Client: What surface does my 90-residue minibinder cover on NADPH-dependent 7-cyano-7-deazaguanine reductase from Magnetococcus marinus?

Target: MSSPEKVEPQRAILESFANPNPQRDYEIDMHCPEFTCLCPKTGQPDFADFRITYVADEKCIELKSLKIYMWSFRDRGAFHEAVTNQIMDDLIAVCDPRYMQVQGAFYVRGGITTTITVEHHKERSTEA

Starting binder: GKRYSRAEIRRRLREIARLEEENARVRRRLIEEWEALDREYVRNPGDEEFLEKVNEAKIEVHKEYVANVIDQAIVILEDYYDLLDQLAAQ

Computed backbone of the complex, before any changes:
């Protein structure tokens, strides 16, 4: 069995609701300090502070579902870079934001701390 | 399920806040233990038996974190939203 068979269960946890003020750009900043996952090679745990900042288009992220989603990684093997990008992809799929930044600030491991920042801008038109 | 008066809902929301503070203290303690273990790991290169014991201890910190921080936070979250739903119905 390969990892692809498990990719979508976590995404399905996320919910959205209609942006009450789509006529205006405003920034939503969310701090998720309880993140943990496992190293896929060694099974060693990782801990991180996640910060998610976005400008909604038509949909906003529902916070209860976001908490459950972020906690769902607790028993999952994932590289820091991969999980941070996966979280970005899942949030885009749920709310299609105008702008989003996902930052994972991983706690020290072997004397090294790692911070990964991913950015997304929706307004990319075709290159015609 | 149970329906609470507005006063009882507010009292229970204060208890949830207290539980959240306690949960945050447990989380901070476990993160401090994690960081201390990482310092021992870095400080003792080449001592394979010791490093193996440090790695085992790190795994135990994670198990405790999942059980006492995350699983407990899920219970607190469920209680919190049940109370909010009752409040909105009044």

Consultant: It covers a strand surface around target T36, P45 and F47, neighboring loops including Y107 to G111, and a helix bearing K64, I68, W71 and R74. The binder's first helix meets the strands and loops, while its second runs from the strands along the target helix. All structures and effects here are computed predictions for the interface, not measurements.

Client: Suppose I introduce Y65I+V66E. What happens to binding?

Consultant: Predicted binding decreases. On the second helix, Y65 hydrogen-bonds to the backbone of target E34 and rests against T36 and F47, whereas I65 keeps only F47. V66 lies against target R74, but E66 hardly reaches it despite the opposite charge. Either mutation could be responsible, and the start remains the running best.

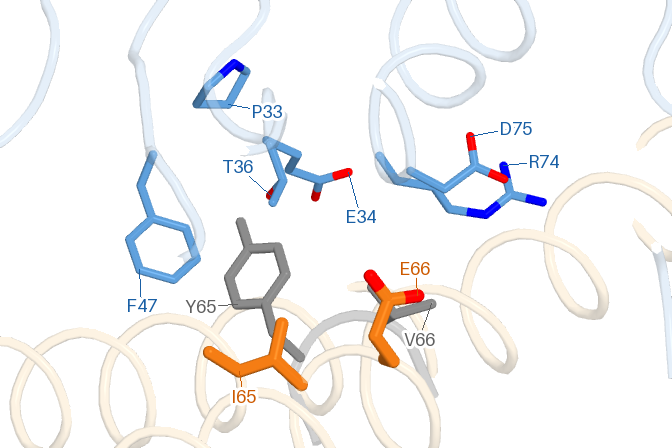
Y65I+V66E near target E34, T36, F47 and R74, with old side chains gray, new ones orange and target residues blue. Throughout, dashed lines are the polar contacts of just the one model drawn; the text counts only contacts that most of the models share.

Client: Would D38M disrupt binding to the target?

Consultant: Probably, according to the prediction, so D38 stays. This first-helix aspartate touches target V108 and R109 and hydrogen-bonds to the backbone of G110 and G111. Methionine retains only the R109 contact, and its nonpolar side chain is a poor partner for backbone polar groups.

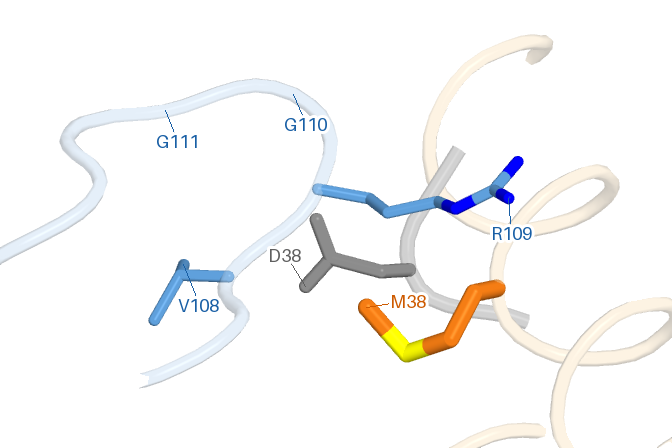
D38M beside target V108, R109, G110 and G111.

Client: Tell me whether the D38S variant gains or loses affinity.

Consultant: Neither; modelled affinity is about the same. Serine also gives up those hydrogen bonds and only grazes target V108, so the bonds appear dispensable. New contacts elsewhere, including binder E35 against target Y107, may compensate. The running best keeps D38.

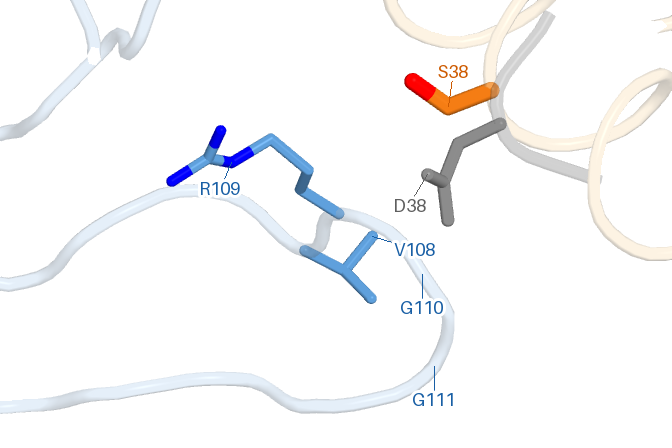
D38S beside target V108 through G111.

Client: Label the A73G variant as gain, loss or neutral for binding.

Consultant: A predicted gain. On the second helix, A73 sits against target W71, which glycine scarcely touches, while binder Y65 and V69 gain packing with target E34. Removing the methyl group may let the helix settle better, even though glycine usually destabilizes helices. A73G enters the running best.

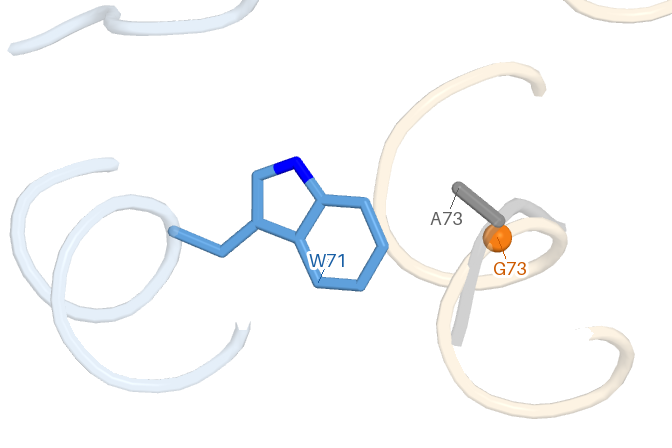
A73G next to target W71.

Client: What happens to binding if I add H62W+Y81E?

Consultant: It is predicted to decrease, so neither is kept. In the second helix, W62 preserves the histidine's contacts with target T36, L38, P45, F47 and the R74 backbone. E81 touches target K64 as the tyrosine does and adds a salt bridge. These contacts do not explain the decline, although packing is lost elsewhere, at binder V69 and L77.

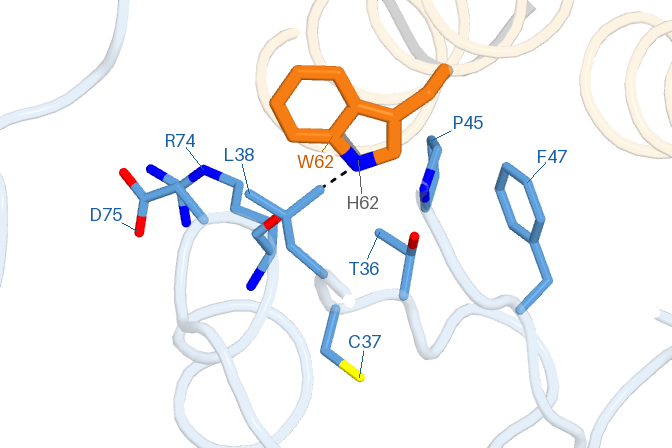
H62W among target T36, L38, P45, F47 and R74.

Client: Would H62Q+I70E disrupt binding?

Consultant: Yes, predicted binding falls sharply. Of the histidine's partners, Q62 retains only target P45. E70 keeps the isoleucine's contacts with target W71 and R74, adding a salt bridge to R74 and a hydrogen bond to T36. Lost packing at 62 or the cost of burying a charge at 70 could outweigh those additions. Neither mutation carries forward.

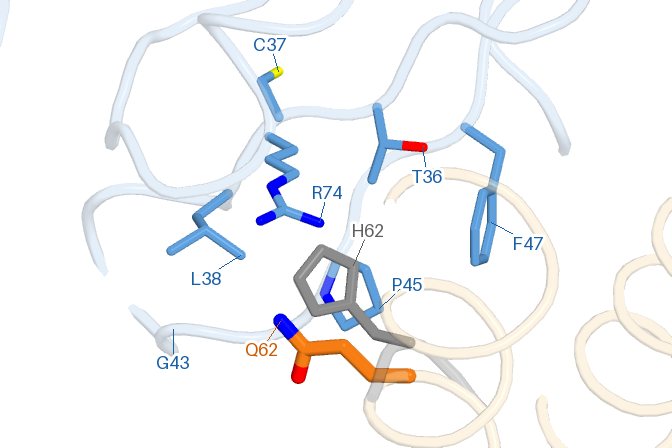
H62Q among target T36, L38, P45, F47 and R74.

Client: Does the I70M variant gain or lose affinity?

Consultant: It loses a great deal of computed affinity. Methionine still meets target W71 and R74 and extends to E34, F35 and T36. Meanwhile, binder H62 loses its hydrogen bond to target T36, and binder W34 loses its bond to the target V108 backbone. The longer side chain may push the interface out of alignment, so I70 stays.

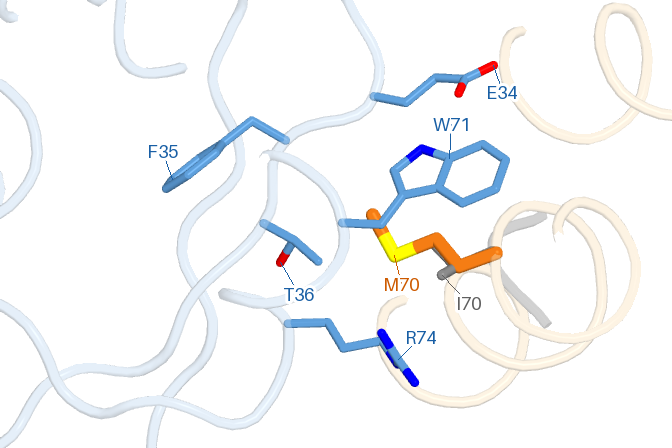
I70M with target E34, F35, T36, W71 and R74.

Client: Is R27W a gain, a loss or neutral?

Consultant: A predicted loss. On the first helix, R27 touches target P33. Tryptophan keeps that contact, bonds to the P33 backbone and reaches target E34, but the bond between binder H62 and target T36 disappears. The contacts offer no clear explanation, and R27 is retained.

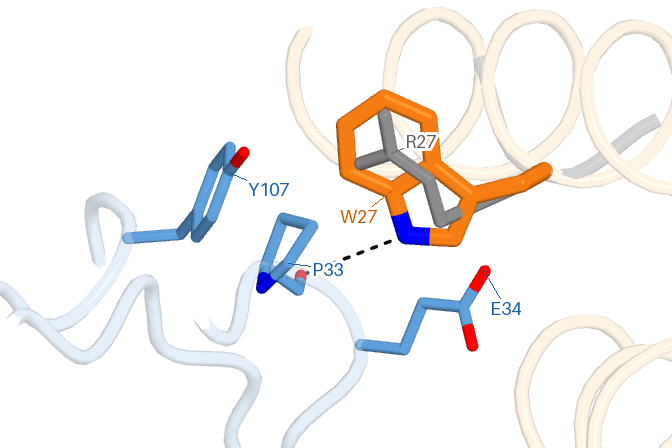
R27W near target P33, E34 and Y107.

Client: Suppose I introduce E78N. What happens to binding?

Consultant: Predicted binding stays about level. E78, on the second helix, has no consistent target partner, and asparagine only brushes target K64. The salt bridge from binder D71 to target R74 also goes, without evident cost. Position 78 seems peripheral, and the running best is unchanged.

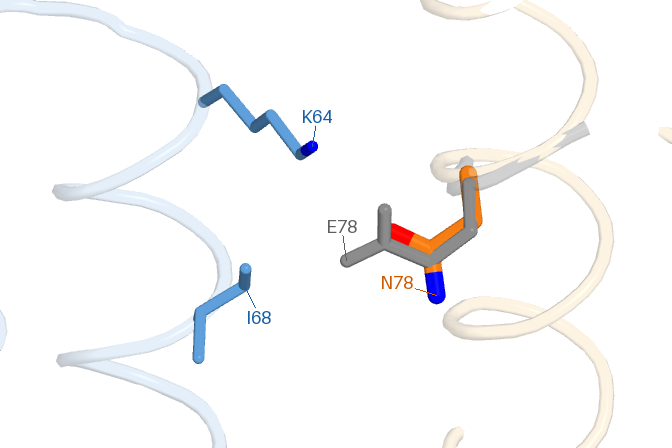
E78N near target K64 and I68.

Client: Would W34F disrupt binding?

Consultant: No, it enhances predicted binding. The first-helix tryptophan lies against target P45 and F47 and hydrogen-bonds to the V108 backbone. Phenylalanine keeps only F47, while binder E35 now meets target Y107 and binder K58 meets target P45. The smaller ring may let its neighbors approach more closely. W34F joins A73G in the running best.

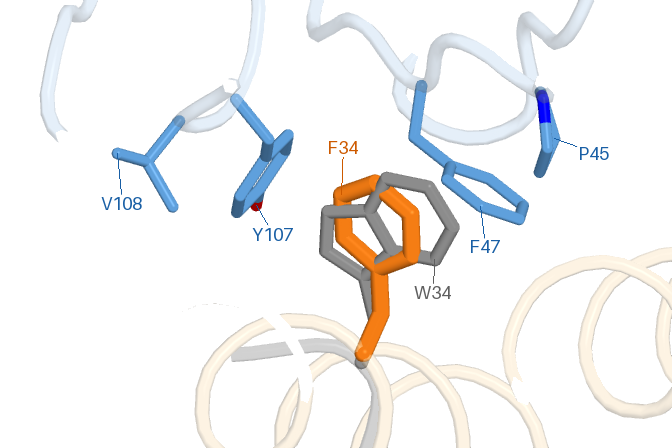
W34F with target P45, F47, Y107 and V108.

Client: Tell me whether Y4L+I74F gains or loses affinity.

Consultant: It gains a little modelled affinity. On the second helix, I74 contacts target W71, whereas phenylalanine also reaches target P4 and I68. Binder position 4 is in a loop and has no lasting target contact as either residue. Broader hydrophobic coverage by F74 is a plausible cause, but no variant separates the mutations. Both carry forward.

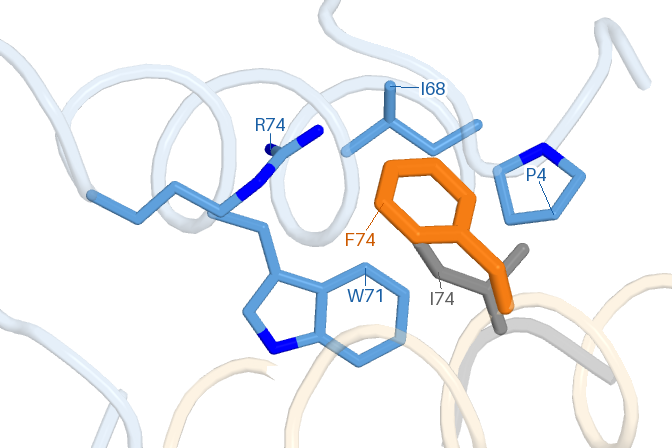
I74F with target P4, I68, W71 and R74.

Client: What happens to binding with V66W?

Consultant: It decreases in the prediction. Valine rests against target R74, and tryptophan extends to D75 as well. However, binder N55 loses its backbone hydrogen bond to target Q44, and binder K58 loses its packing with target P45. The bulky ring may shift the second helix, so V66 stays.

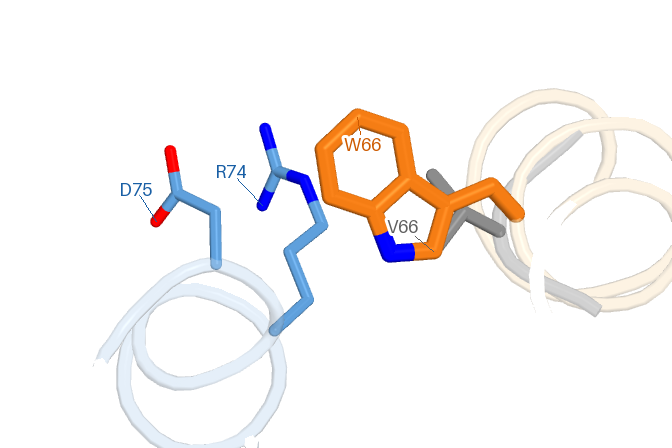
V66W beside target R74 and D75.

Client: Would K58H+Y81D disrupt binding?

Consultant: No, predicted binding looks undisturbed. On the second helix, H58 keeps the lysine's contact with target P45 and adds a hydrogen bond to Q44, while binder N55 loses its own. D81 replaces the tyrosine's packing against target K64 with a salt bridge. These exchanges may roughly cancel, and neither mutation is kept.

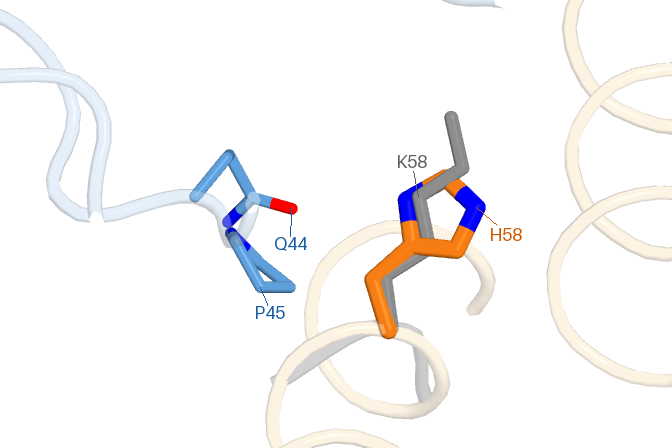
K58H beside target Q44 and P45.

Client: Label E20Y+G73Y as gain, loss or neutral.

Consultant: A large predicted loss. Beforehand, first-helix E20 only skims target K67, and G73 skims target W71. With both tyrosines, the binder cannot be placed reliably, so there are no new contacts to interpret. Crowding at 73 would fit the advantage of glycine over alanine, but E20Y could also contribute. The running best stands.

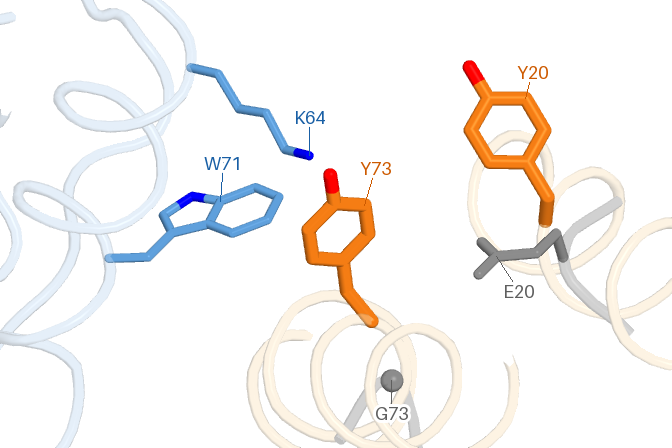
E20Y+G73Y near target K64 and W71, with the old binder laid onto the new pose.

Client: Does I59S gain or lose affinity?

Consultant: Neither; expected affinity is essentially unchanged. In the running best, this second-helix isoleucine makes only glancing contact with target G43, Q44 and P45. Serine hydrogen-bonds to Q44, suggesting that a small polar residue is acceptable at this edge. I59 stays.

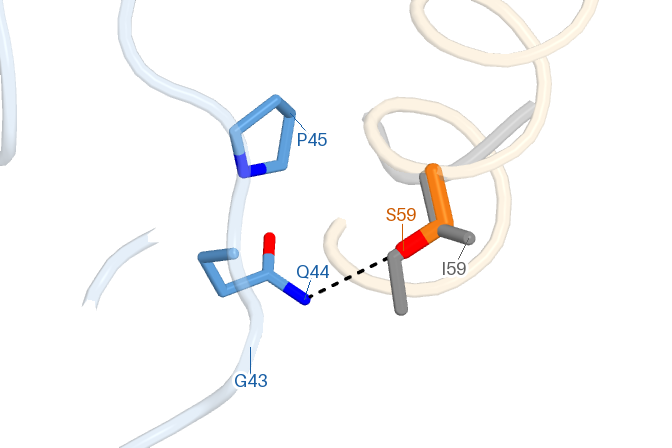
I59S near target G43, Q44 and P45.

Client: Which design is best overall?

Consultant: The one carrying Y4L+W34F+A73G+I74F. Its predicted binding is far better than that of the start, and its interface is modelled with confidence.

Its sequence is: GKRLSRAEIRRRLREIARLEEENARVRRRLIEEFEALDREYVRNPGDEEFLEKVNEAKIEVHKEYVANVIDQGFVILEDYYDLLDQLAAQ

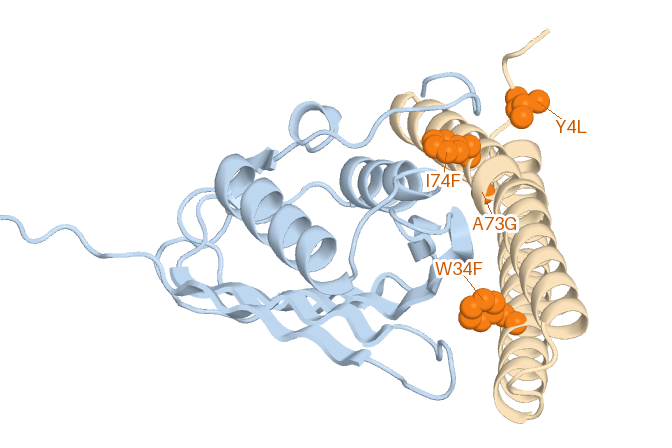
The whole final complex, with the target pale blue, the binder pale orange and side chains that differ from the start as orange spheres.

Client: What does this target want from a binder?

Consultant: The predictions favor closely fitting hydrophobic side chains around target F47 and W71. On the first helix, I31 and F34 cover target F47, with phenylalanine preferred to tryptophan at 34. Binder D38 meets the target's glycine loop, where serine is tolerated and methionine probably is not.

On the second helix, they favor keeping H62 and Y65 over the target strands, although both change only in paired mutations. Compact, branched V66 and I70 suit the surface around target R74. Around target W71, they favor glycine at binder 73 and perhaps an aromatic ring at 74, with L77 extending the hydrophobic contact. Binder positions 58, 59, 78 and 81 appear to accept some polar substitutions.

The predictions argue against tryptophan at binder 27 or 66, methionine at 70 and, less certainly, bulk at 73. Extra contacts or salt bridges are not enough to justify a mutation, since several variants add them and are still predicted to bind less well.